Replacing side chains in a minibinder against an archaeal SRPBCC family protein

The starting design, a 78-residue minibinder, lays its fourth strand alongside a strand of the target, an archaeal SRPBCC family protein. The loop that follows reaches toward a target helix. All structures and binding outcomes here come from computation, not measurement.

Target: MADSVEITSVPNEIEIIKDGYKVKAKGVYNLEDLYVELYQWFTHMEYEWKEVEYKVIAGKGGFQRLEILWQGVKKVDNYTTFVIKLNLGADISDVEVTLDTGAKVKRQKGTLEFRSGAKILRNRDIWKDKFMGNTLAKLYEILIRDRLKAQGGQLYGEAHKLYDELKAFMMIYR

Starting binder: MSRVRLVSAETDDDGNERYRFEFPRGTVSVTIDPDGQKTLTLRYDPDIPNPPRPPRARLLALLLDDPALAEEVLARFD

In silico complex, binder last:
Amino acid sequence: MADSVEITSVPNEIEIIKDGYKVKAKGVYNLEDLYVELYQWFTHMEYEWKEVEYKVIAGKGGFQRLEILWQGVKKVDNYTTFVIKLNLGADISDVEVTLDTGAKVKRQKGTLEFRSGAKILRNRDIWKDKFMGNTLAKLYEILIRDRLKAQGGQLYGEAHKLYDELKAFMMIYR
Amino acid sequence: MSRVRLVSAETDDDGNERYRFEFPRGTVSVTIDPDGQKTLTLRYDPDIPNPPRPPRARLLALLLDDPALAEEVLARFD
């Protein structure tokens, strides 16, 4: 159908942050606490948390390469969904650290690298099989143009806040 | 249906041993290169709800989620 072809030629995605921010650090970390704080951040911001992929590569001498892909999804309204992607690449080993109290705890030594991205998904498929669906889609987007622009700014702000929180968490949870 | 299954076991042209397991919520792959280096990859089905897993010890999380899968994976990864 002509409407289906034109609808499929207009992308549903609006990239708000294409490559995202990269946060890289080297040191000794409490990776479990950092993970919990990330989960709590996404939940507090009303994102549905998904761990899409978990990969571990065993190295020599107890070193590991850890690669994790997370995705946060938030349906904002019937047309607009926010998606934040977060990738962790970590080259780490377990180490034992002695606290001031004399207690010994396990930590992770090495390099952590986070990369994030953000996009809006538009529910344009609601017009896919409708009479004059491409025309309806265009009219609706004209009508909601200011709302879409405001939503783009909102997602940008939330993704930037995640970037700031990642830097803070990596300084705090050691 | 809800059981873990070894779906494939093969050695590629470069000598990498590859084991692929399926379970109701996704797949686990274990690769052992000719030098003995082991790689574990866990992927969840995007259409099935995925509960949060805060502990970093991912093999422990597999044990809590699917003990039969964890036994099969541990036999090859460890």

Binder residues K38, L40 and L42 form backbone hydrogen bonds with target A58, V56 and Y54, respectively. Each trial makes replacements in the binder, working from the best design so far, and is judged against that design.

Are L40F and P52A together affinity-enhancing, affinity-reducing or neutral? Affinity-reducing, by prediction. Binder L40 packs against target V56, and binder P52 against target Y39. The variant has no reliable pose, so we cannot tell whether the bulkier phenylalanine or the lost proline ring matters more.

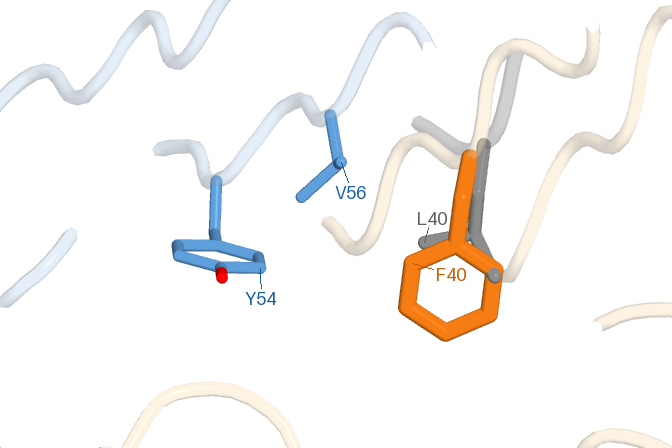
L40F near target Y54 and V56, with the old side chain gray, the new one orange and target residues blue. Each close-up shows one of several predicted models, with close polar atoms joined by dashes; a bond that most other predictions lack is treated as absent in the text.

Following T41S, Y44L and R56K, how does the binder compare? It is predicted to bind worse. Binder T41 rests on target E53 and K55, Y44 grazes target E51 and V52, and R56's backbone bonds to target Y54. Each replacement is smaller and might loosen the fit, but the variant's placement is uncertain.

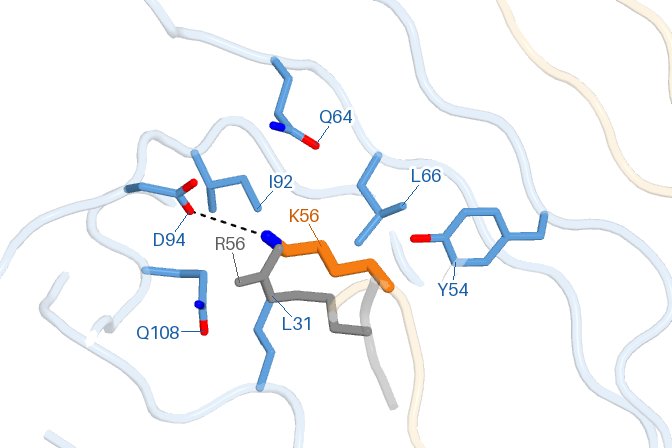
R56K with target residues including L31, Y54 and Q64.

Would L42E with R58L hurt the binder's grip? Yes, binding is expected to weaken. Both original residues meet target Y54, L42 through its backbone and R58 through packing. No dependable pose emerges, though glutamate plausibly fits poorly beside an aromatic ring and near target E51.

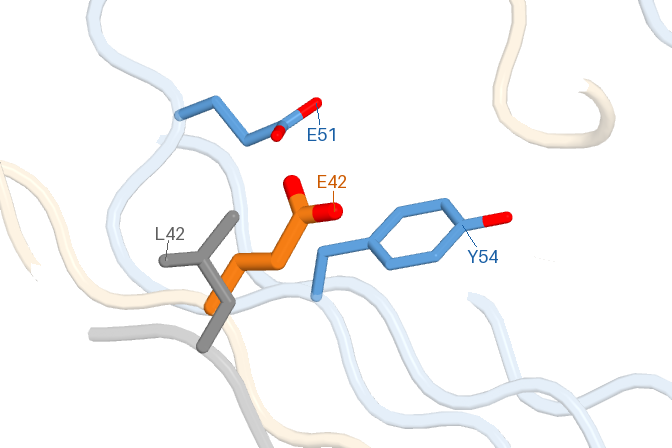
L42E beside target E51 and Y54.

Do L40P and R58A raise affinity, lower it or leave it unchanged? They lower predicted affinity sharply, leaving no trustworthy pose. Proline lacks the backbone NH used in strand pairing, so it probably disrupts L40's bonding to target V56. Alanine also removes most of the side chain that lay against target Y54.

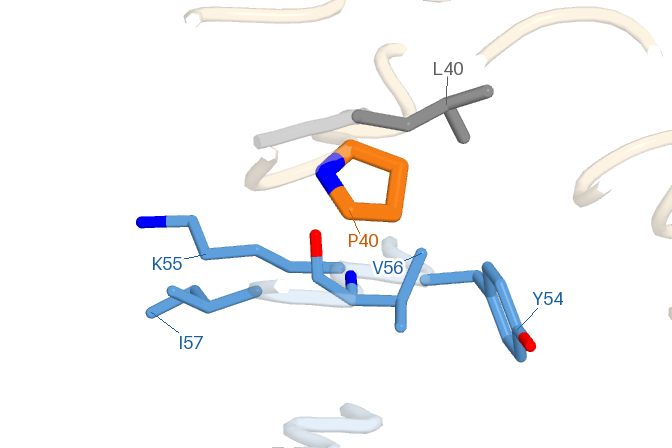
L40P, laid onto the earlier design's pose, beside target Y54, K55, V56 and I57.

How does the binder fare after L42S and R43Q? Its modelled binding is worse. Serine offers little nonpolar surface near target Y54, and neutral glutamine cannot keep R43's salt bridge to target E53. Either could matter, and the complex is too uncertain to separate them.

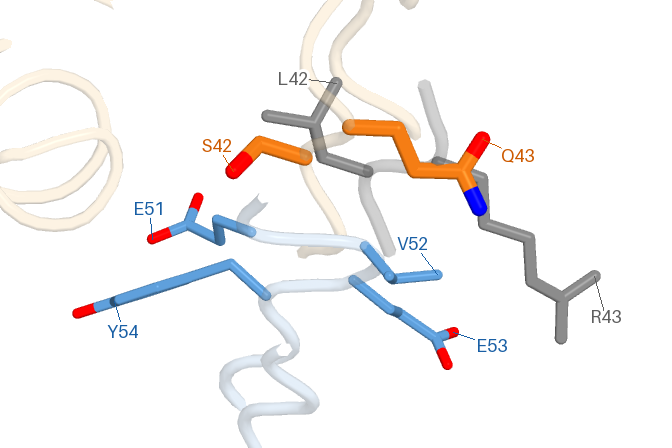
L42S and R43Q opposite target E51, V52, E53 and Y54.

Would L40R, N50L and P52R weaken the hold? Yes, greatly, according to the prediction. Arginines replace nonpolar side chains against target V56 and Y39, while leucine cannot make asparagine's hydrogen bond to the backbone of target E51. These are possible causes only, since the binder finds no convincing position.

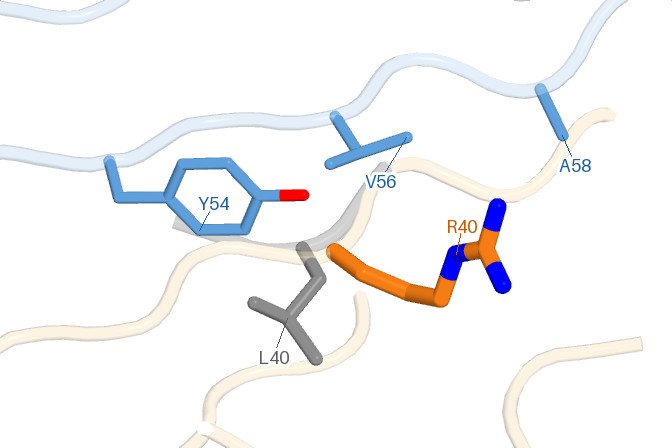
L40R near target Y54, V56 and A58.

Are D33E, Q37E and P51T enhancing, reducing or neutral for affinity? They are predicted to enhance it, and all are carried forward. Binder E37 still packs on target I57 but loses glutamine's hydrogen bond to the backbone of target A58. Positions 33 and 51 make no lasting contact before or after. Binder P52 newly reaches target W49, perhaps because the loop adjusts, but no single replacement can take the credit.

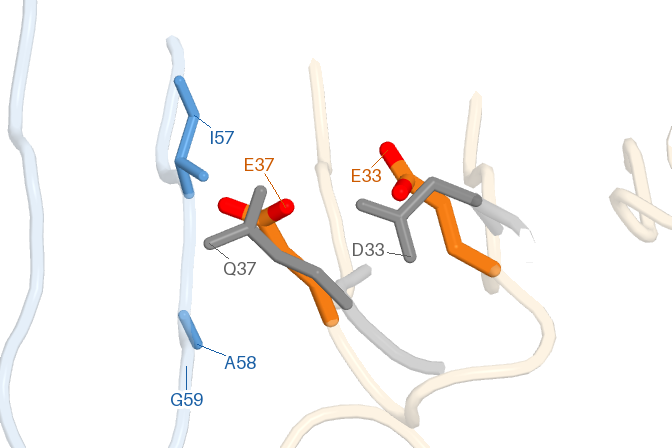
Q37E and D33E, with target I57, A58 and G59.

After E37Q, L40V and R58P, how does binding compare with the best design so far? It is computed to be worse. Position 37 keeps its packing on target I57. Valine preserves the backbone bond to target V56 but loses the contact L40 now makes with target Y54. Proline scarcely reaches that tyrosine and gives up R58's present salt bridge to target E51. Thinner packing around the ring is a plausible cause.

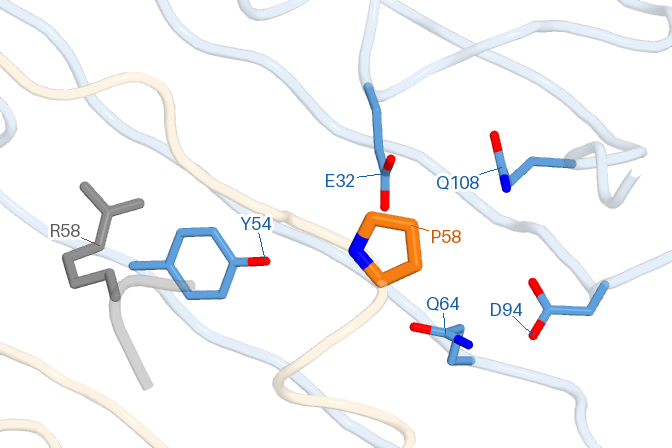
R58P, with the old binder laid onto the new pose, and target residues including E32 and Y54.

Would L42I with P54R hurt the grip? No, the pair is predicted to improve it, and both are kept. Isoleucine retains leucine's backbone bond and packing with target Y54, and its branched shape generally suits strands. Binder position 54 goes from brushing target E32 to brushing Y35. Meanwhile binder T51 settles on target Y39, which P52 leaves as it gains target K50 and E51. That rearrangement may contribute.

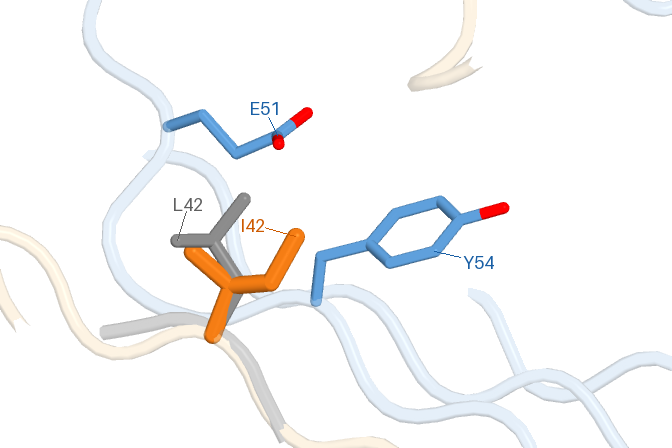
L42I beside target E51 and Y54.

Should we class R43K with P55L as enhancing, reducing or neutral? Strongly affinity-reducing, in the model. Lysine still packs on target E53 but forms no salt bridge. Binder P55 sits against target L31, E32 and Y35, whereas leucine makes no steady contact. The preceding loop rearrangement also reverses, suggesting that proline's rigid ring helps shape this stretch.

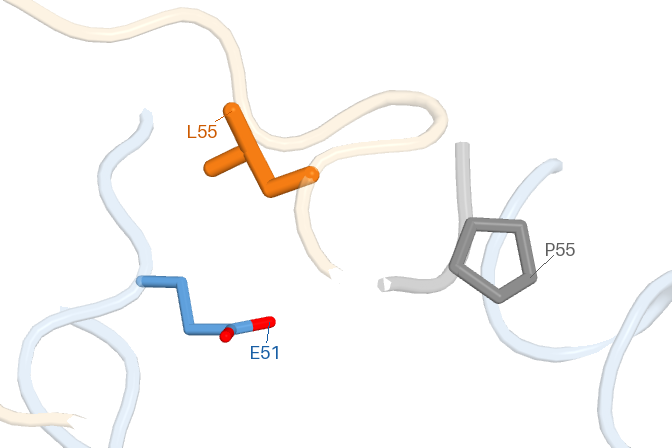
P55L, with the old binder laid onto the new pose, and target E51.

Following E37Q, I42L and R43T, where does the binder stand? It is expected to bind worse than the best design so far. Positions 37 and 42 keep their contacts, but short, neutral threonine only skims target V52 and E53, losing arginine's packing and salt bridge. That is the clearest local loss, though binder T39 also leaves target K55, and P55 leaves target L31.

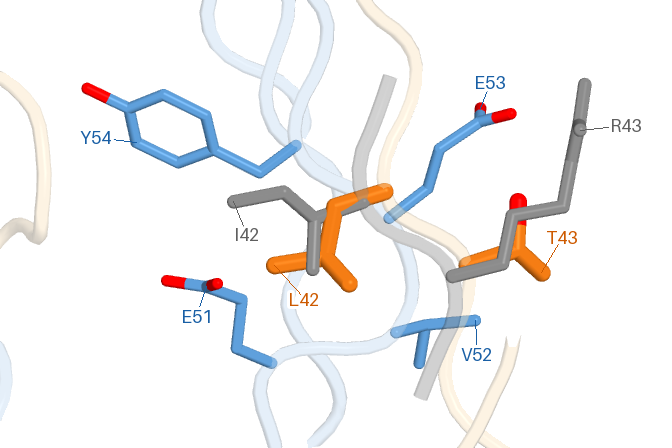
I42L and R43T opposite target E51, V52, E53 and Y54.

Would N50E and R53A loosen the grip? Yes, predicted binding weakens greatly. Glutamate rests against the like-charged target E51 without asparagine's hydrogen bond to its backbone. Alanine loses R53's packing and hydrogen bond with target Y39, merely grazing Y35. Binder T51 and P52 shed contacts too, so the original pair may anchor the loop.

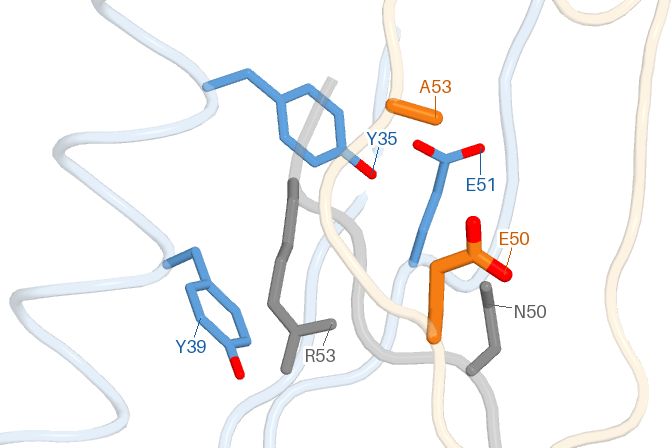
N50E and R53A near target Y35, Y39 and E51.

Do P24S and T27V enhance affinity, reduce it or make no difference? They enhance computed affinity, and both are retained. Neither position steadily touches the target before or after. Binder T51 gains packing on target W49, while T41 loses target K55. Valine might stabilize the binder's third strand, but the contacts do not explain the gain.

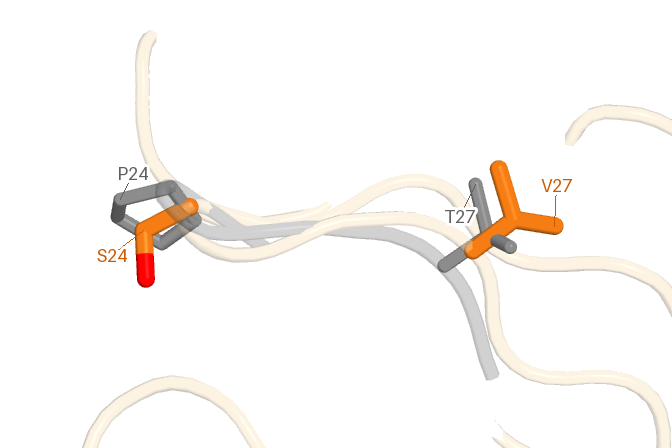
P24S and T27V, with no target residue close enough to draw.

With R43P and R58Q, how does the binder compare? It is predicted to bind far worse, with no reliable pose. At this stage R43 packs on target E53 without a salt bridge, and R58 lies near the like-charged target K106. Glutamine would remove that repulsion, but proline probably distorts the pairing strand enough to outweigh any benefit.

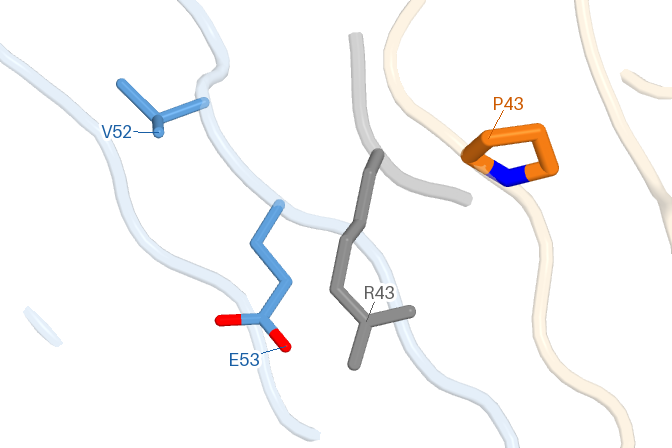
R43P beside target V52 and E53.

Would T11V, E22D and P55I hurt the hold? Yes, severely, by prediction. Positions 11 and 22 have no steady target contact either way. Isoleucine, like leucine earlier, loses proline's packing on target L31, E32 and Y35. Binder R56 gains contacts with target Y35, E51 and Y54, but N50 and T51 lose hydrogen bonds. Proline's shape appears to matter more than hydrophobic bulk.

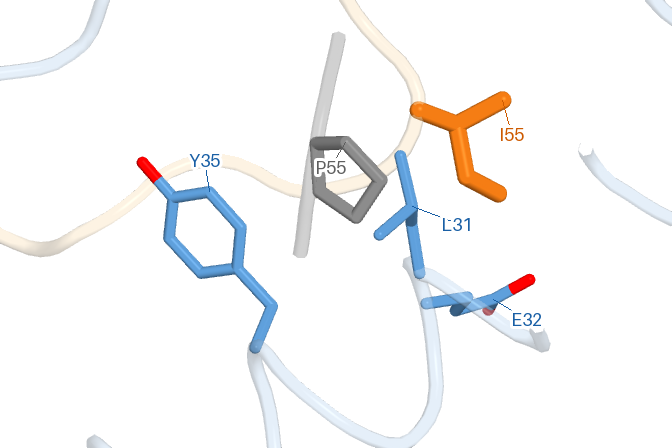
P55I with target L31, E32 and Y35.

The best design overall comes from the thirteenth trial and carries P24S, T27V, D33E, Q37E, L42I, P51T and P54R. It is predicted to bind far better than the starting design, with a confidently modelled interface.

Final binder: MSRVRLVSAETDDDGNERYRFEFSRGVVSVTIEPDGEKTLTIRYDPDIPNTPRRPRARLLALLLDDPALAEEVLARFD

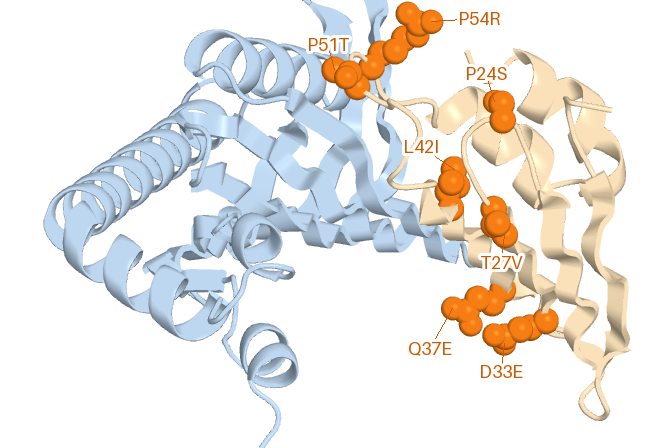
The final complex, with the target pale blue, the binder pale orange and side chains that differ from the start as orange spheres.

What, then, does this target want? The predictions favor an unbroken strand, with binder K38, L40, I42 and Y44 pairing with the backbone of target A58, V56, Y54 and V52. They favor leucine at 40, isoleucine at 42 against target Y54, and arginine's long reach at 43 toward target E53. In the loop, they favor N50 hydrogen bonding to target E51, T51 and P52 packing around target W49, R53 engaging target Y39, and P55 resting on the target helix.

They disfavor proline within the pairing strand, charged or small polar residues at 40 and 42, and larger aliphatic side chains at 55. Every variant replacing R58 also fares worse in prediction, despite that residue's final proximity to target K106. Because replacements always come in groups, these preferences remain inferences.